# Side-chain requirements for a nanobody against the regulator of nucleoside diphosphate kinase

An exposed protein surface that mixes charged and nonpolar side chains poses a double problem: a binder must cover the nonpolar groups while compensating the polar ones for any water it displaces. The regulator of nucleoside diphosphate kinase presented such a site, formed largely of strands and loops, to a series of nanobody variants. All structures and changes in binding described here were computed, and none was measured.

Target sequence: MKKKQIIVSQHDYDILKTLCYHAPGTDKLREELERALIRKTKIPEDVVRVNSLLQFKDERSGAVREVQLVLPAASNLQLGKLSILSPIGTALLGYSAGDVVDWEVPAGKTQLHILSVVNAEG

Starting nanobody: QVQLQESGGGLVQAGGSLRLSCTTSGFTSDFFQMSWFRQAPGEEREFVGAINSRTGRTDYADSVKGRFTISRDNAKNTFYLQMNSLKTEDTAVYYCAKWVPTEDPDSIGGIYYWGQGTQVTVSS

Computed backbone of the complex, before any changes:
Amino acid sequence: MKKKQIIVSQHDYDILKTLCYHAPGTDKLREELERALIRKTKIPEDVVRVNSLLQFKDERSGAVREVQLVLPAASNLQLGKLSILSPIGTALLGYSAGDVVDWEVPAGKTQLHILSVVNAEG
Amino acid sequence: QVQLQESGGGLVQAGGSLRLSCTTSGFTSDFFQMSWFRQAPGEEREFVGAINSRTGRTDYADSVKGRFTISRDNAKNTFYLQMNSLKTEDTAVYYCAKWVPTEDPDSIGGIYYWGQGTQVTVSS
């Protein structure tokens, strides 16, 4: 299945591009950013961005989970704040509520169904 | 230490209602995610539903949608599972659980912290 083109604000693109230069293990995120639709204007409120609080379903298990995607320095796993550079962050960035995203890890394949995205100003 | 404790289980007739509670302690900050699971004898644990305590959003397994409701009492750090129109198929041990994500690239999710479980028995 052909991957959907992700949507990224110019602001987030610039930040993420810089993070990819300085952090190891960012090949997948760089590939996603290379094919991203970069918007200089407002992007839809249901698009996964830096600092999004999102709820997703693991289609293999049916379990619903929730994270806030943050910049690495703000990561706090006990609070559910997960680095945007993580596998989940890389997989879901720039997709929208309602999207189903293929996700493959050494442990297997699944699909992640984005159920909700909450974005705050700032 | 994270601690989760369920209560409110028991015996109920089919068509009846029951309300389970989950109290939480040991987290250093606001709990905004909580899930309910159940396990019938000889089966794997199955997802029942989840709530985001910051937004109040809920999601449910298809088998319970429309019959079960999850809610939170912010003042007590307590989460509830209201079960209505109970069926004999709902008989199980019910667990509340807290999911914590990991950054492990080999993992598909994270780890769950589990309560001890409370038995719900639905008789015909």

Residues were numbered sequentially along each chain, without an antibody scheme. Each round made a pair of swaps in the template, the best nanobody up to that point, so no outcome could be assigned to one swap alone.

## CDR3 and the target's strands

Round 1 combined W99H+P105L, and predicted binding was far weaker. In the template, the binder's Trp99 lay against target Arg65, Val67 and Ile88, whereas its Pro105 only grazed the surface. The variant could not be placed reliably on the target. Histidine, smaller and more polar than tryptophan, may have covered this patch poorly.

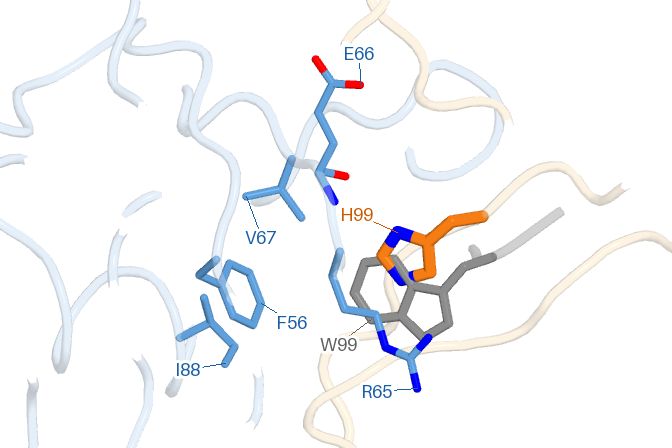
W99H beside target Arg65, Val67 and Ile88, with the old side chain gray, the new one orange and target residues blue. The close-ups each come from a single predicted structure, whose polar contacts are dashed; some don't hold up in repeat predictions, and the text doesn't count them.

With S35W+S107V in round 2, predicted affinity fell sharply. Both serines had made marginal contacts, Ser35 with target Val64 and Ser107 with target Trp103 and Val105. No dependable complex emerged, so crowding by the much larger tryptophan remained only a possible cause.

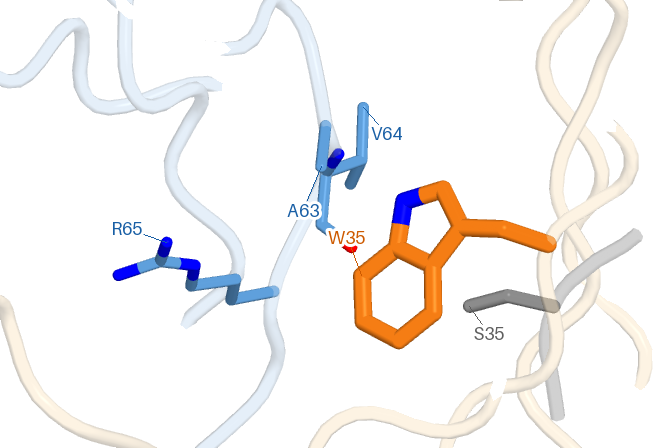
S35W near target Ala63, Val64 and Arg65.

Round 3 introduced N52V+Y112K, and the modelled interaction became much weaker. The binder's Asn52 had formed a hydrogen bond to target Glu66, which a valine side chain cannot do. Its Tyr112 had brushed target Ala63 and Arg65, where lysine might have met charge repulsion, although the variant's orientation was uncertain.

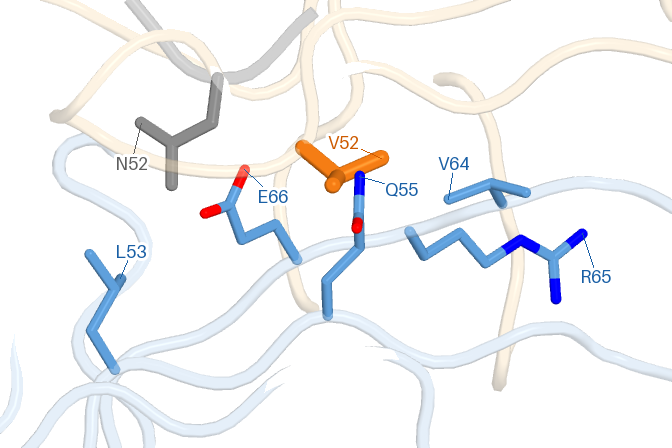
N52V with target Gln55, Val64 and Glu66.

The swaps of round 4, I51Y+D106R, were expected to reduce affinity greatly. The binder's Ile51 had no consistent target contact, and its Asp106 only skimmed target Val105, Pro106 and Ala107. These contacts did not explain the loss, and the variant gave no trustworthy complex to inspect.

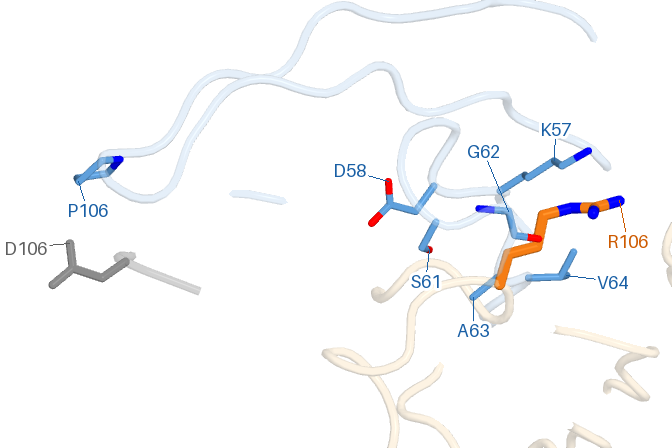
D106R with target residues including Asp58, Ser61 and Pro106.

In round 5, Q33I+G109T made predicted binding far weaker. The binder's Gln33 had hydrogen-bonded to the backbone of target Glu66, while its Gly109 had no stable partner. The binding geometry was unresolved; loss of the polar side chain or restriction of the CDR3 backbone could have contributed.

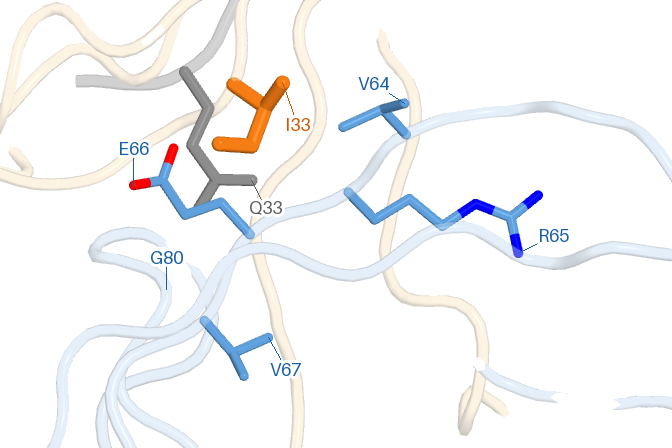
Q33I alongside target Val64, Arg65, Glu66 and Val67.

Round 6 paired R54K+P101E, and predicted affinity dropped steeply. The binder's Arg54 had scarcely reached target Gln68, but its Pro101 rested on target Val67, Gly80 and Leu82. A carboxylate probably suited this nonpolar patch less well than the rigid proline ring, though no reliable arrangement was obtained to show it.

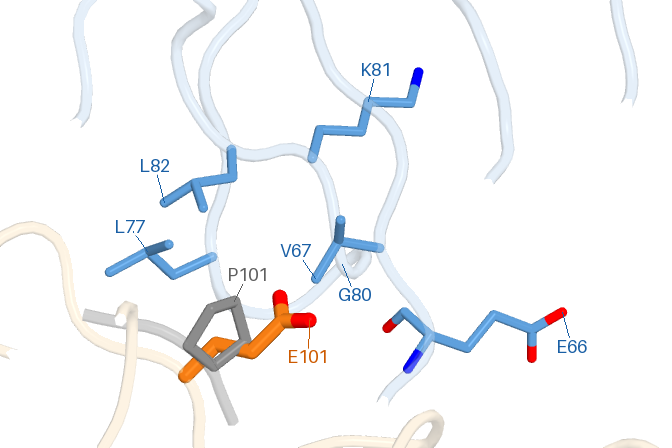
P101E among target Val67, Leu77, Gly80 and Leu82.

## The charged neighbours Arg65 and Glu66 on the target

Round 7 made N52Y+Y112D, and predicted binding was stronger. The binder's Tyr52 lay against target Glu66 in place of the earlier hydrogen bond, and its Asp112 formed a salt bridge with target Arg65, which tyrosine had hardly touched. Elsewhere, binder Phe31 gained a backbone hydrogen bond to target Gln78 and contacts with Leu79 and Gly80, while binder Asp59 left target Val64. The new charge pair was a plausible source of the gain. This variant became the template.

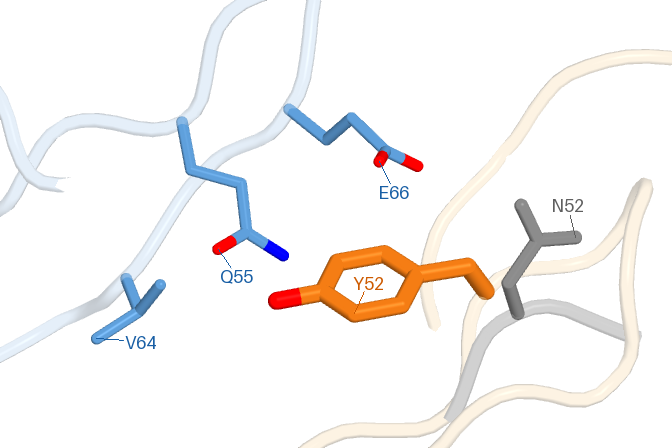
N52Y next to target Gln55, Val64 and Glu66.

After W99L+P105D in round 8, the modelled interaction was much weaker. The binder's Trp99 had covered target Arg65 and Val67, but leucine reached only Arg65. Binder position 105 stayed in marginal contact with target Pro87 and Val105. As in round 1, the result suggested a need for the broad indole ring, although both rounds also removed a proline that may have shaped the loop.

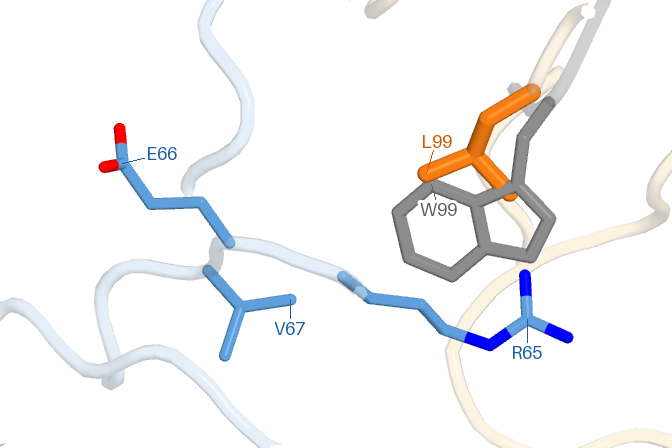
W99L facing target Arg65, Glu66 and Val67.

## The flanks of the site

Round 9 tested E103S+D106K, and predicted affinity fell a long way. The binder's Glu103 had hydrogen-bonded to target Ser75 and the Ser83 backbone, and its Asp106 had leaned on target Pro106. The variant had no well-defined placement. Serine may have been too short for those bonds; alternatively, a positive charge at binder position 106, also present in round 4, may have been unfavorable.

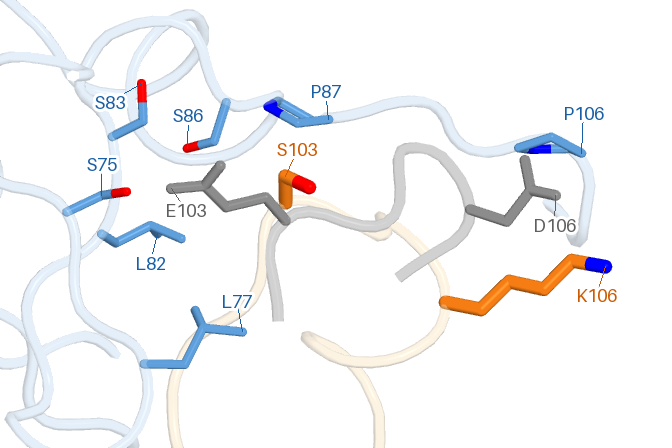
E103S+D106K with target Ser75, Ser83, Ser86 and Pro106.

Round 10 brought T28V+R54W and weaker predicted binding. Binder position 28 lost its faint contact with target Gln78. The new Trp54 settled on target Leu53, whereas arginine had only grazed Leu79, but binder Gln33 lost a hydrogen bond to the backbone of target Val64. The added nonpolar contact apparently did not offset the costs.

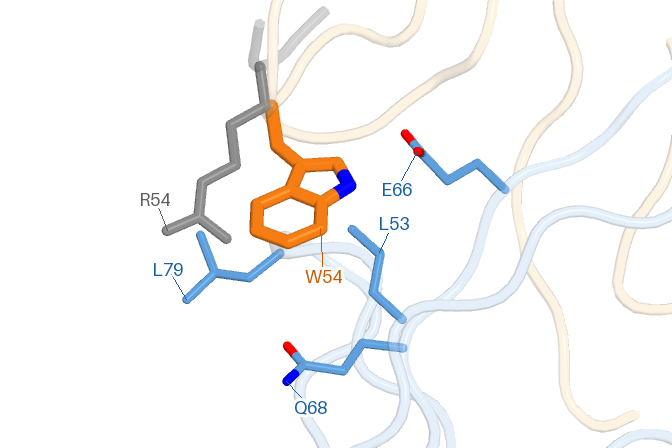
R54W near target Leu53, Glu66, Gln68 and Leu79.

In round 11, S35G+G109F was expected to reduce affinity. Binder position 35 gave up a slight contact with target Arg65. The new Phe109 spread over target Phe56, Asp58, Ala63, Arg65 and Leu112, much more surface than glycine had reached. However, the nanobody shifted, gaining some contacts while losing the Phe31 backbone bond and framework contacts with target Gly62 and Ala63. The bulky ring may have displaced it from a better position.

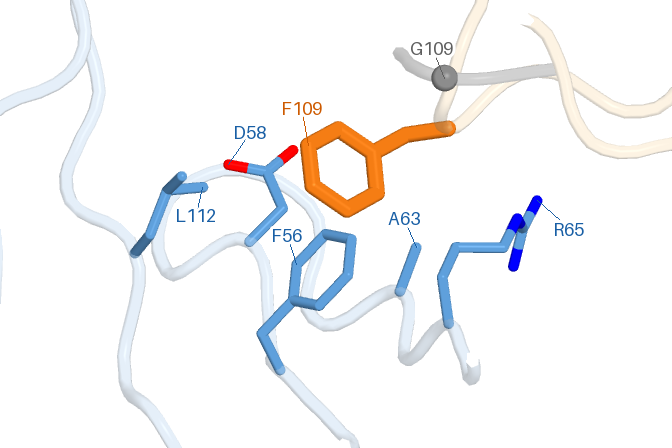
G109F against target Phe56, Asp58, Ala63, Arg65 and Leu112.

## CDR1 and CDR2 around target Glu66 and Leu79

Round 12 applied F32L+Y52S to the round 7 template, and predicted affinity rose. The binder's Ser52 hydrogen-bonded to target Glu66, and its Leu32 lightly touched target Leu79 and Gly80, where phenylalanine had made no lasting contact. Binder Arg57 exchanged a salt bridge with target Glu66 for a hydrogen bond to Gln55, and binder Asp59 returned to target Val64, although the Phe31 backbone bond was lost. A small hydrogen-bond donor seemed to suit the carboxylate better than an aromatic ring. Both swaps were carried forward.

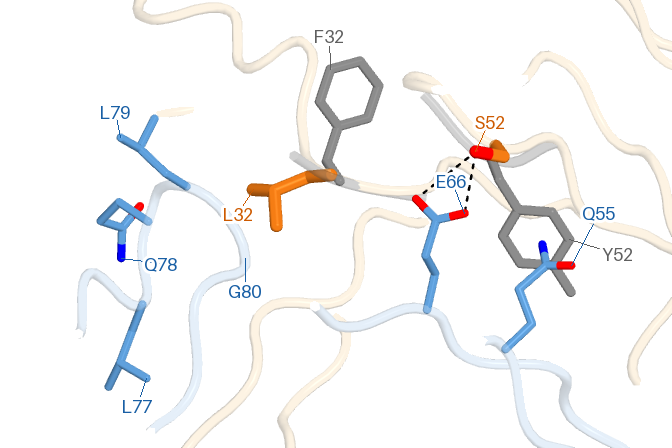
F32L+Y52S with target Gln55, Glu66, Leu79 and Gly80.

With F31S+S52K in round 13, the modelled interaction became far weaker. The binder's Phe31 had rested on target Leu79, which serine hardly reached. Its Lys52 lay against target Glu66 without a hydrogen bond or salt bridge, despite their opposite charges, and binder Asp59 replaced Arg57 as the partner of target Gln55. Lysine may have been too long to pair well here, and the lost aromatic contact may have added to the cost.

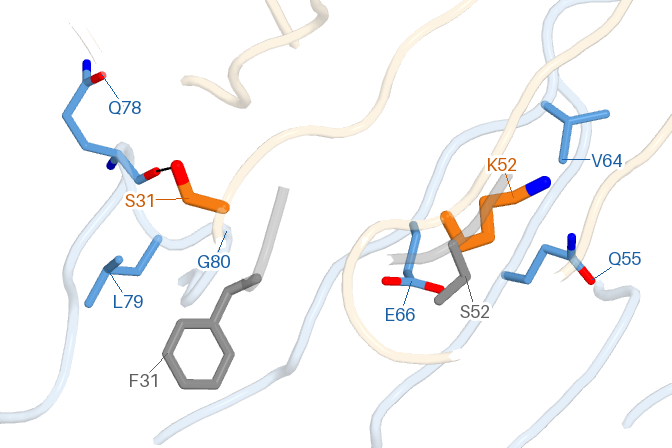
F31S+S52K with target Gln55, Glu66, Gln78 and Leu79.

## The patch around target Trp103

Round 14 combined E103W+I108T and left predicted binding essentially unchanged. In this template the binder's Glu103 lay against target Leu82, and tryptophan instead met target Ser83, Leu85 and Ser86. Binder Ile108 had contacted target Asp58 and Trp103, whereas threonine only skirted that region. Either both swaps were tolerated or their effects cancelled, and neither was retained.

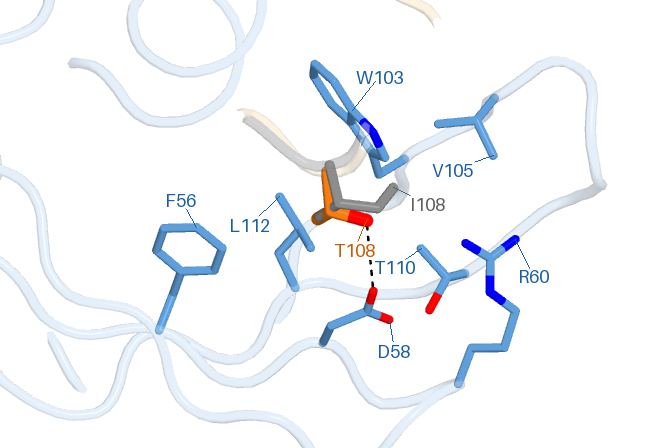
I108T near target Phe56, Asp58, Arg60 and Trp103.

The swaps of round 15, Q33H+I108G, were expected to enhance affinity. The binder's His33 kept glutamine's contacts with target Arg65 and Glu66 but not its hydrogen bond to the Val64 backbone. Binder Gly108 only brushed target Trp103 and Val105, while binder Trp99 traded target Phe56 for Ile88. Removing the isoleucine side chain may have let CDR3 settle differently, but the contacts gave no clear explanation. The variant became the template.

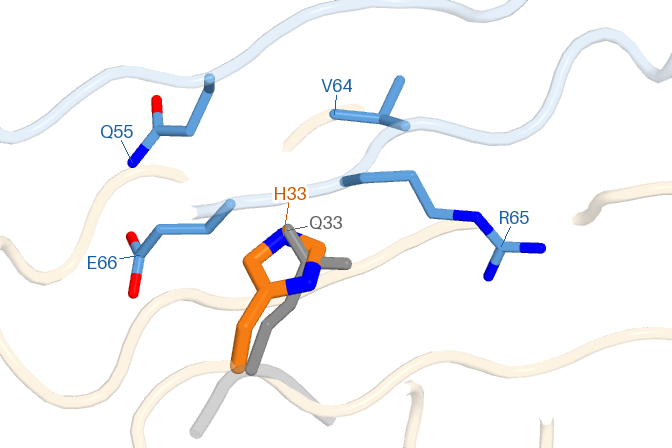
Q33H beside target Gln55, Val64, Arg65 and Glu66.

In round 16, L32G+G108A left predicted affinity about level. Binder position 32 still grazed target Glu66 but no longer Leu79, and Ala108 remained at the fringe of target Trp103 and Val105. Such peripheral contacts were consistent with the lack of change, and the template was kept.

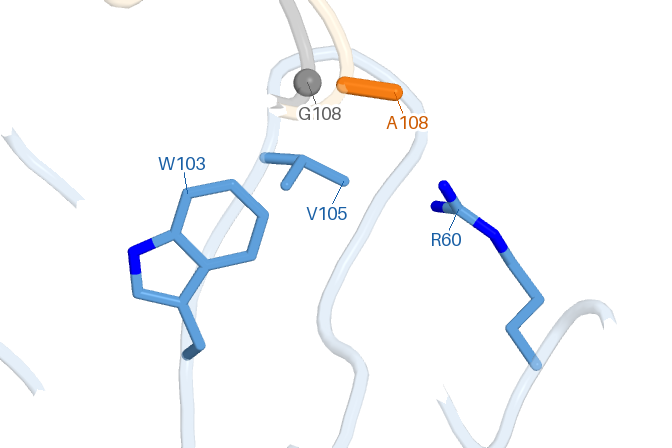
G108A near target Arg60, Trp103 and Val105.

## The interface as a whole

The best design was that of round 15. It differed from the start by F32L+Q33H+N52S+I108G+Y112D, and its predicted binding was far stronger, with a confidently modelled interface.

Final nanobody: QVQLQESGGGLVQAGGSLRLSCTTSGFTSDFLHMSWFRQAPGEEREFVGAISSRTGRTDYADSVKGRFTISRDNAKNTFYLQMNSLKTEDTAVYYCAKWVPTEDPDSGGGIDYWGQGTQVTVSS

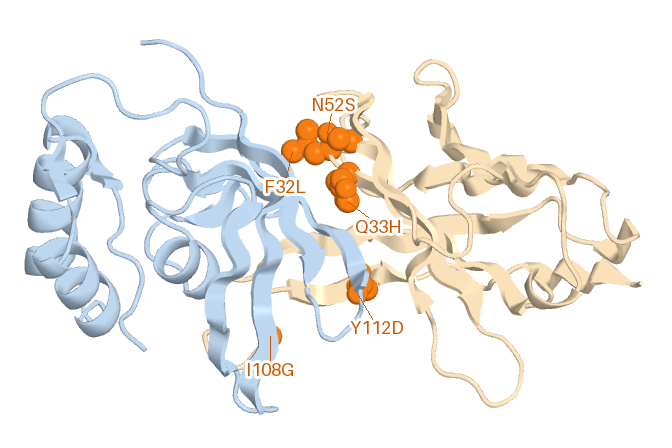
The final complex, with the target pale blue, the binder pale orange and side chains that differ from the start as orange spheres.

The predictions favored a nonpolar CDR3 core, with the large aromatic Trp99 over target Arg65, Val67 and Ile88, Val100 on target Leu77, and Pro101 against target Val67, Gly80 and Leu82. The framework aromatics Phe37 and Phe47 covered target Gly62 to Val64. Around this core, the preferred binder offered matched polar groups: a small donor at 52 for target Glu66, an acid at 112 for target Arg65, and His33 lying across both. Binder Arg54, Arg57 and Glu103 added hydrogen bonds to target Gln68, Gln55 and Ser75, respectively, while positions 32 and 108 appeared to need little bulk.

The predictions disfavored binders with a smaller residue at 99, an acid at 101, valine or lysine at 52, positive charge at 106 or 112, or larger side chains at 35 or 109. Because every swap had a partner, each of these preferences remained an inference.